Biochemist: The target is a Roadblock/LAMTOR2 domain-containing protein from Methanomicrobiales, and the binder is a nanobody.

Target sequence: MLPDGVSLGRLQGPLAALATISPRFTGAVRIDGSGGTGFVLVQGGNPYAAVYQATGENLVLNGDEAYRYLLDRPSLDYELIAYTSEETGAARAVSEEIGCLMSGDGAGPAASAGSLSAGCLEHIARQPGVIAVSVFHEGFALQSLGSADFEQVAAVAEDLLRAGTRITGDMDMGDLSQVILETPVGKLIIAPYRDLSVCVLAKPGANLGLIRLSIRGMQDQAP

Starting nanobody: EVQLLESGGGLVQAGDSLRLSCAASGRTSSITEMGWFRQAPGKEREFVAAIILSVDLRYYADSVKGRFTISRDNAKNTVYLQMNSLKPEDTAIYYCAADTSEELGLKMSAGDYDYWGQGTQVTVSS

Backbone model:
């Protein structure tokens, strides 16, 4: 039902510690211990779905109630499972089907970015000439729209933003807003967004002004 | 400087339990993470368990999950490794390690840790 993903390890401790050690985590927290079983689904550090059933209990907690209960546990046995953007989409679909989605009031930057990313990324992708748009964290795509695959360049794109930030800082030019690569066959726009990186691939004839305005609109949204 | 002193090793039978202790001294307030490693003859040190102190997050190597438990006593600056259901394969010198970096995370390589104890021998006979 949920995607298999890639295990990052098995941990024991309070669920709140995850925000400290991996504040932009995207994937599943799979809870499987003697006290009960369940999961918490996280996108960009923000939980968006949760299920928990204590051992021997008939009642299954869902959504916000499950998450708050799990957050109050002093220690949980859990496994971190990283998801790609495709796996995140599949996990959201399962969560909708079984009714374990959280309200959105528990949203942090990544849950806001996830809901915002769906709307904001779709808005960017619909701009004339845009081929694809993707949001990355530490080289992993959190969400992608369109027909191009950015995975090969994700880590390099983040390195470009870091280098650009150092250059603009060293030259006292203020905060870096975007890096733009133009070639005869296309344009690639790379921009920071909170803790994330945004990449937009566009046709040679695309209107950079409109694309840049759409990216700036996303950057200006509250987390 | 941080100094680490292990104790509690010994010779036991398969299936027995042992509890190792690691007492930290010196600049203990700078310690962010403590862990246990082990080294069998002819092998490299391998990760066993660790605890991130500020958030009380513990993690284990797959080979010891469910049998070993890491814990701490804040008042004594001491970390423990409770080893249950011991196997001959657990025979090794066990080392306590401490990290003082401000960056938190899962640190399963010996190179992630700045300070080391002298080690304590654990021998499990069949």
């Amino acid at each position: 039902m949920l995607p298999d993903g890639v295990s990052l390890g098995r941990l024991q401790g309070p669920l709140a510690a995850l925000a400290t050690i991996s504040p932009r985590f995207t994937g599943a927290v799979r809870i499987d211990g003697s006290g009960g079983t369940g999961f918490v689904l996280v996108q960009g550090g923000n939980p968006y779905a949760a299920v928990y059933q204590a051992t021997g209990e008939n009642l299954v907690l869902n959504g916000d109630e499950a998450y708050r209960y799990l957050l109050d546990r002093p220690s949980l046995d859990y496994e971190l499972i990283a998801y790609t953007s495709e796996e995140t989409g599949a996990a959201r679909a399962v969560s909708e089907e079984i009714g374990c989605l959280m309200s959105g009031d528990g949203a942090g930057p990544a849950a806001s970015a996830g809901s915002l990313s769906a709307g904001c990324l779709e808005h960017i992708a619909r701009q004339p000439g845009v081929i694809a748009v993707s949001v990355f964290h530490e080289g992993f795509a959190l969400q992608s729209l369109g027909s191009a695959d950015f995975e090969q360049v994700a880590a390099v794109a983040e390195d470009l933003l870091r280098a650009g930030t150092r250059i603009t800082g060293d030259m006292d030019m203020g905060d870096l807003s975007q890096v733009i690569l133009e070639t005869p066959v296309g344009k690639l726009i790379i921009a920071p967004y909170r803790d994330l990186s945004v990449c937009v691939l566009a046709k040679p004839g695309a209107n950079l002004g409109l694309i840049r305005l759409s990216i700036r609109g996303m950057q200006d949204q509250a987390p | 400087e941080v100094q680490l002193l292990e104790s509690g090793g010994g010779l036991v039978q398969a299936g027995d339990s042992l509890r190792l202790s690691c007492a930290a001294s010196g600049r203990t307030s700078s310690i962010t993470e403590m862990g246990w490693f082990r080294q069998a003859p002819g092998k490299e040190r391998e990760f066993v368990a660790a605890i991130i102190l500020s958030v009380d997050l513990r993690y284990y190597a797959d080979s010891v999950k469910g049998r070993f438990t890491i814990s701490r006593d804040n008042a004594k600056n001491t970390v423990y490794l409770q080893m249950n259901s011991l196997k001959p394969e657990d025979t090794a010198i066990y080392y306590c390690a401490a990290d003082t970096s401000e960056e938190l995370g899962l640190k399963m390589s010996a190179g992630d840790y700045d300070y080391w104890g002298q080690g304590t021998q654990v021998t499990v006979s069949s």

Where is the site?

Structural biologist: It spans the target's L8–G13 strand, loop residue P14, helical A17, T20 and I21, and the D77–L80 strand. Numbering is sequential along each chain, not an antibody scheme. All structures and binding effects here are computed, not measured.

Biochemist: Mutations are always in the binder, and each step builds on the incumbent, the best design so far. In CDR2, I52 grazes target I21, while L57 packs against target L11, A17 and I21. Would I52S with L57F strengthen binding?

Structural biologist: No, predicted binding weakens greatly, and no reliable pose emerges. Phenylalanine may be too bulky, but the mutations aren't separated.

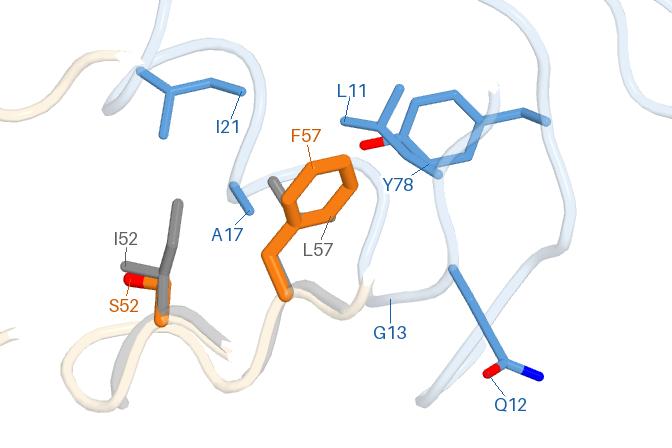
I52S and L57F on the earlier pose near target L11, A17 and I21, with old side chains gray, new ones orange and target residues blue. Each close-up shows one of several predicted models, with close polar atoms joined by dashes; some don't hold up in repeat predictions, and the text doesn't count them.

Biochemist: M108, in CDR3, has no steady contact. Does M108Y compromise binding?

Structural biologist: No, it's a predicted improvement and becomes the incumbent. Tyrosine hydrogen-bonds to the target's L8 backbone, plausibly anchoring the loop, and binder D62 gains a salt bridge with target R10.

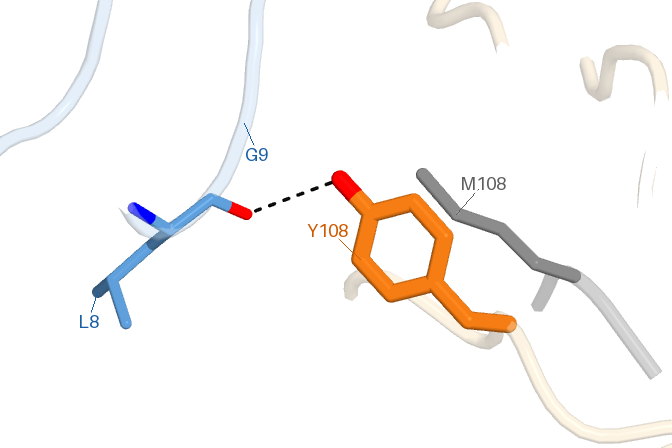
M108Y beside target L8 and G9.

Biochemist: D56 brushes target Q12, G13 and P14; L106 packs against target L11 and I21. Is D56S with L106M a gain-of-binding variant?

Structural biologist: No, it loses predicted binding. Serine stays peripheral, while methionine trades target I21 for L8. Leaving the helix may be the cost, though either mutation could be responsible.

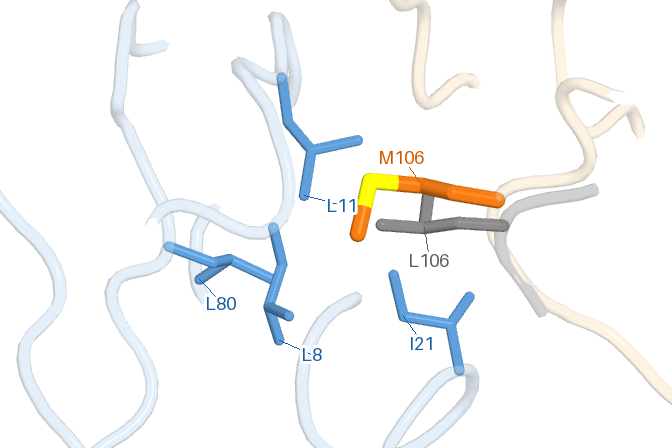
L106M among target L8, L11, I21 and L80.

Biochemist: R58 shares a backbone hydrogen bond with target Q12. Does R58N favour binding or disfavour it?

Structural biologist: Neither, the predictions suggest, so the incumbent stays. Asparagine keeps that bond and adds another to Q12, while binder D62 loses its salt bridge. The changes may offset each other.

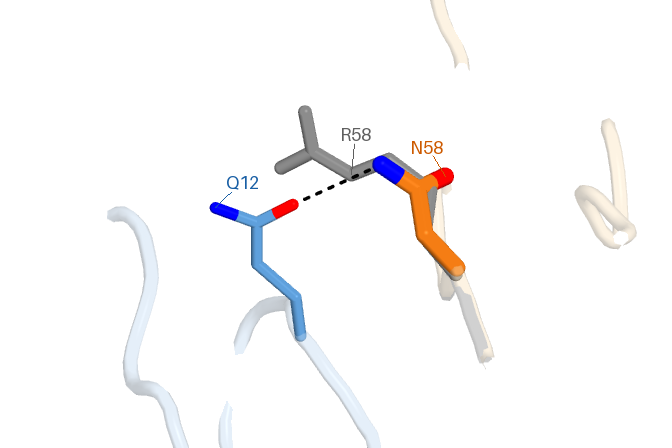
R58N beside target Q12, with the old binder laid onto the new pose.

Biochemist: I52 grazes target I21, and Y108 bonds to the target's L8 backbone. Is I52N with Y108F deleterious?

Structural biologist: Yes, severely so in the model. Asparagine packs against I21 and phenylalanine against L8, but the hydrogen bond goes with the hydroxyl. Binder G105 gains a backbone bond to I21, while D62 loses target R10 and L106 loses target L11. Neither mutation can be singled out.

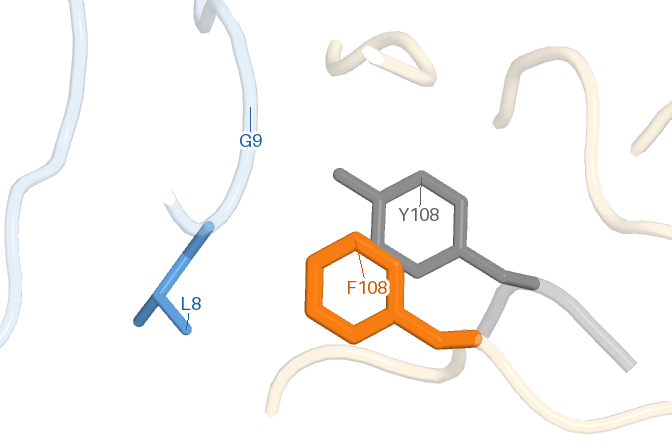
Y108F beside target L8 and G9.

Biochemist: V55 rests on target A17 and T20, and G105 skims target I21. Is V55L with G105R a gain, a loss or neutral?

Structural biologist: A predicted gain, and both are carried forward. Leucine keeps the same partners, arginine still only skims I21, and binder L104 now packs against T20. Fuller coverage of the helix could explain it, though the credit can't be divided.

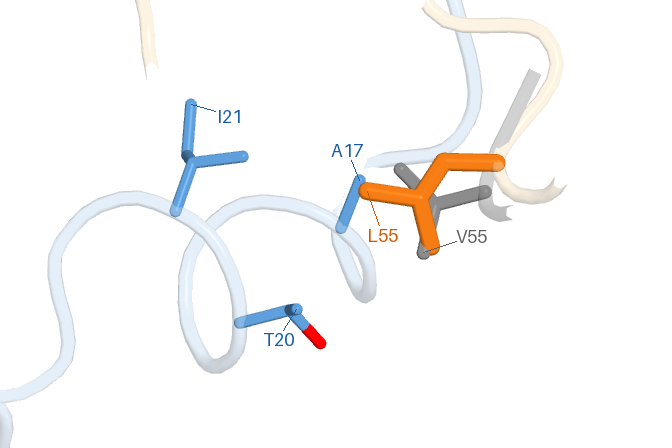
V55L against target A17, T20 and I21.

Biochemist: L57 now contacts target L11, G13, A17 and I21. Would L57N make binding stronger?

Structural biologist: No, it is predicted to be far weaker, without a credible pose. Asparagine is near leucine's size, so burying a polar amide in this greasy patch is the likely problem.

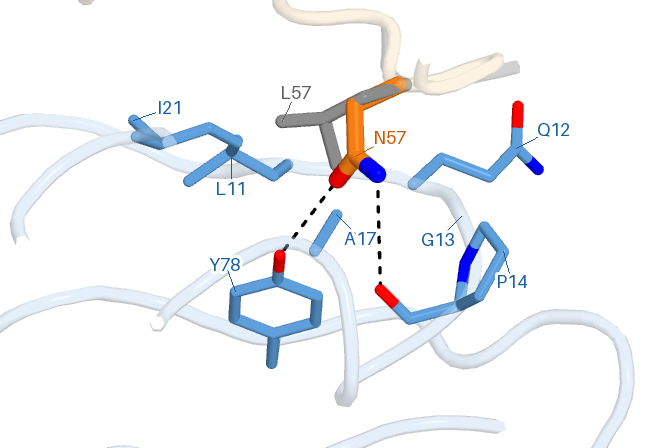
L57N near target L11, G13, A17 and I21.

Biochemist: Y59 lies against target L11, and L106 against L11 and I21. Does Y59R with L106Y compromise binding?

Structural biologist: Yes, heavily, by prediction. Arginine keeps L11. Tyrosine bonds to the backbone of target L8 and G9 and packs against L8, L11 and L80, but leaves I21. New hydrogen bonds apparently don't guarantee a better fit.

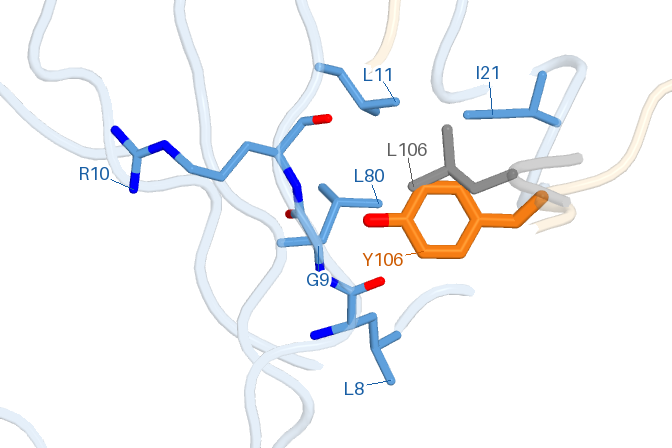
L106Y near target L8, G9, L11 and L80, with the old binder laid onto the new pose.

Biochemist: Again at Y59, against target L11, should Y59F count as a gain of binding?

Structural biologist: No, predicted binding is neutral, and the incumbent stands. Phenylalanine keeps the L11 contact, so the hydroxyl seems dispensable.

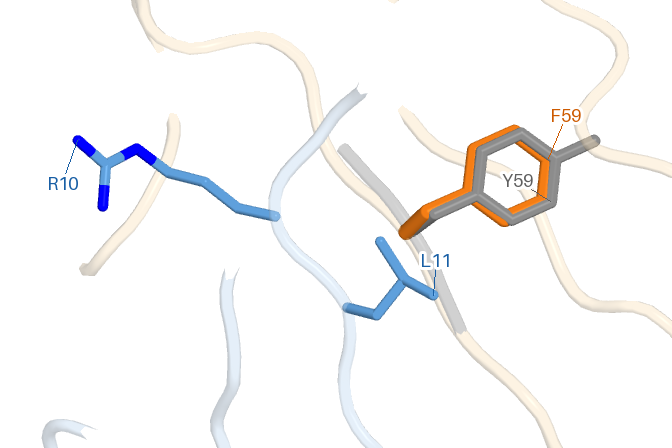
Y59F beside target R10 and L11.

Biochemist: Does L106Y alone, replacing the leucine on target L11 and I21, favour binding or disfavour it?

Structural biologist: It strongly disfavours it in the model. Tyrosine keeps both partners and hydrogen-bonds to target S22, but the pose shifts: binder L57 loses G13, Y59 loses L11, and K65 leaves R10. The ring is probably too large, which could also account for the previous L106Y result.

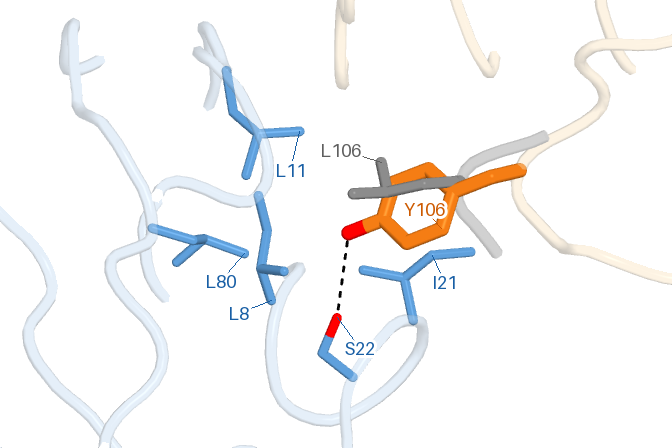
L106Y among target L11, I21 and S22.

Biochemist: L57 sits between the target's strand and helix, and Y108 holds its L8 backbone. Is L57A with Y108G deleterious?

Structural biologist: Yes, the predicted loss is large, with no dependable pose. Both mutations strip away contacting side chains, so either could be to blame.

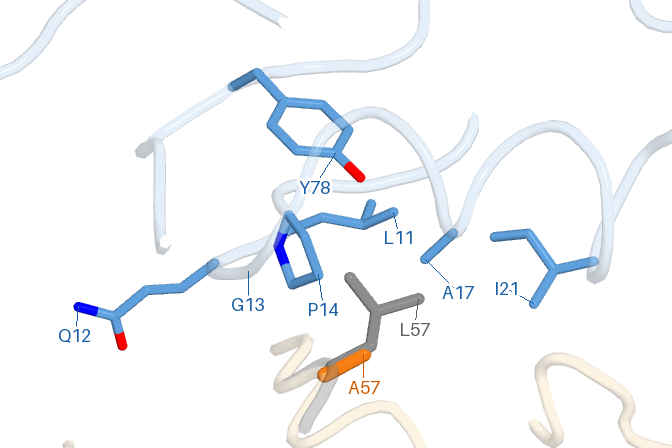
L57A on the earlier pose, near target L11, G13, A17 and I21.

Biochemist: How would you label L57Y, in that same spot against target L11, G13, A17 and I21: gain, loss or neutral?

Structural biologist: A large predicted loss, again with no trustworthy pose. Taken with the other substitutions, it suggests this spot needs both leucine's size and its nonpolar character.

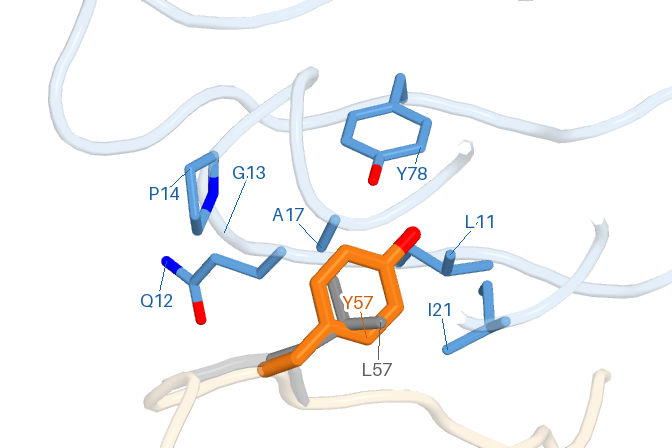
L57Y on the earlier pose, near target L11, G13, A17 and I21.

Biochemist: R58 packs against target Q12 and bonds to its backbone; Y59 lies against target L11. With R58K and Y59K, would binding get stronger?

Structural biologist: Yes, it's predicted to, and this becomes the incumbent. The lysines keep those contacts, with K59's hydrocarbon stem presumably replacing the ring. Binder D62 also comes near the like-charged target E79. These contacts don't explain the gain.

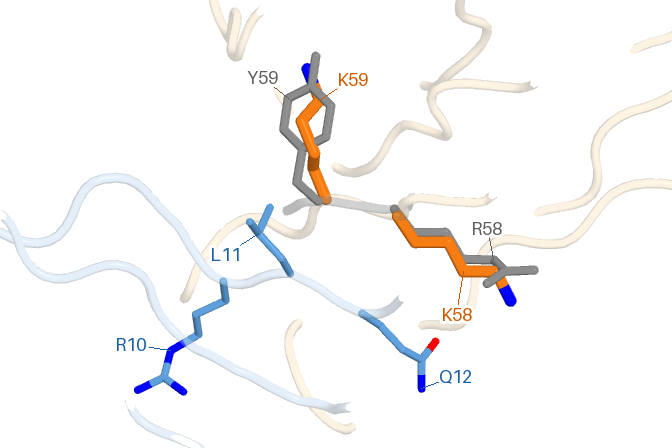
R58K and Y59K along target R10, L11 and Q12.

Biochemist: L55 covers target A17 and T20, and R105 skims target I21. Does L55E with R105K compromise binding?

Structural biologist: Yes, in the prediction it does, although the partners are unchanged. I suspect the carboxylate against a largely nonpolar helix face, but the mutations aren't separated.

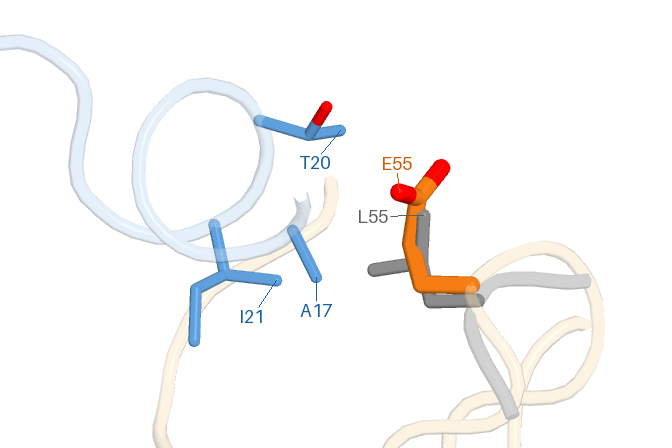
L55E against target A17, T20 and I21.

Biochemist: K59 packs against target L11. Is K59W a gain-of-binding variant?

Structural biologist: No, it loses predicted binding. Tryptophan keeps L11, but target R10 loses its backbone bond to binder Y60 and its salt bridge to D62, which also leaves E79. The bulky indole may push the chains apart.

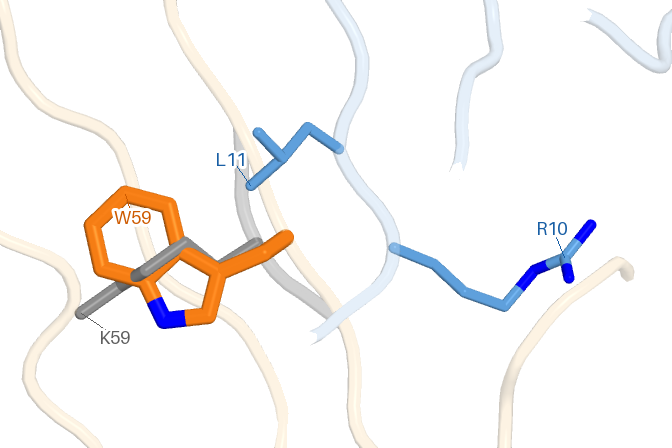
K59W beside target R10 and L11, with the old binder laid onto the new pose.

Biochemist: K58 packs against target Q12 and bonds to its backbone. Does reverting it, K58R, favour binding or disfavour it?

Structural biologist: Neither, as modelled, so K58 stays. Arginine makes the same contacts, which suggests Y59K supplied the earlier gain.

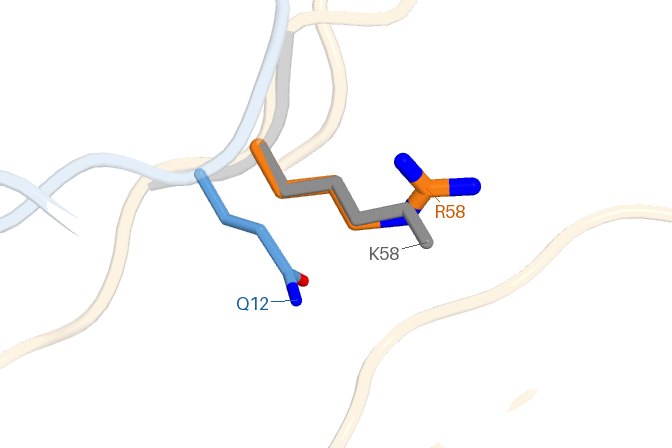
K58R beside target Q12.

Biochemist: Y108 hydrogen-bonds to the target's L8 backbone. Is Y108N deleterious?

Structural biologist: Yes, it's predicted to be. Asparagine makes no steady contact, probably because it is too short to reach, and binder D62 moves away from target E79.

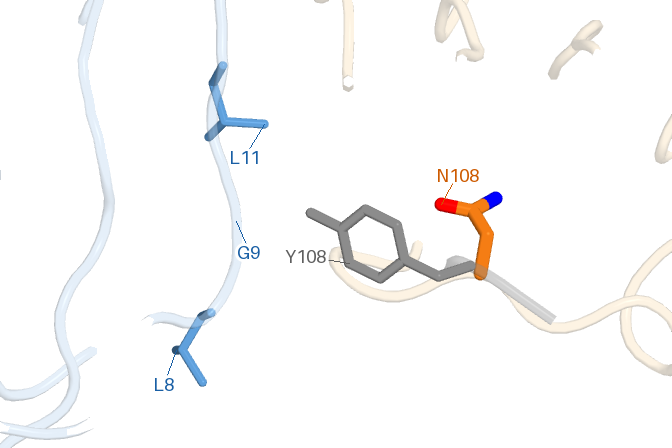
Y108N near target L8, G9 and L11.

Biochemist: Which design is best overall?

Structural biologist: The one carrying V55L, R58K, Y59K, G105R and M108Y. Its predicted binding is far better than the start's, and its interface is modelled with confidence.

Final nanobody: EVQLLESGGGLVQAGDSLRLSCAASGRTSSITEMGWFRQAPGKEREFVAAIILSLDLKKYADSVKGRFTISRDNAKNTVYLQMNSLKPEDTAIYYCAADTSEELRLKYSAGDYDYWGQGTQVTVSS

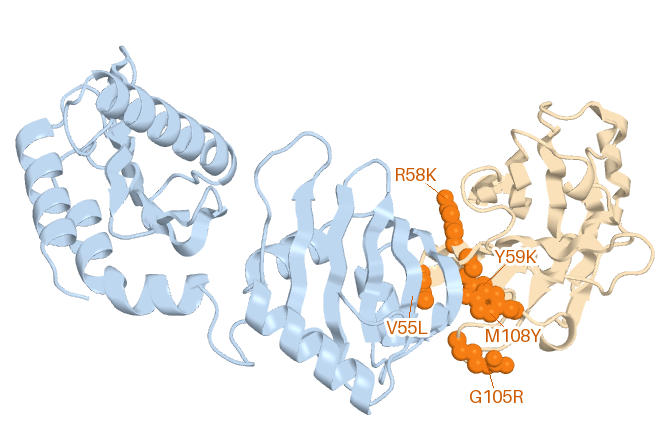
The final complex, with the target pale blue, the binder pale orange and side chains that differ from the start as orange spheres.

Biochemist: So what does this target want from a binder?

Structural biologist: The predictions favour leucines at binder positions 57 and 106, both packed against target L11 and I21. Binder L55 and L104 extend that nonpolar cover along the helix, though neither is tested alone.

Along the target's strand, they favour backbone hydrogen bonds from binder 58 to Q12 and Y60 to R10, a salt bridge from D62 to R10, and a tyrosine at 108 that reaches the L8 backbone. Position 58 tolerates lysine, arginine or asparagine. Position 59 seems best as lysine, with tyrosine or phenylalanine workable.

They argue against polar or aromatic replacements at 57, tyrosine at 106, tryptophan at 59, a short side chain at 108 and, less certainly, an acid at 55.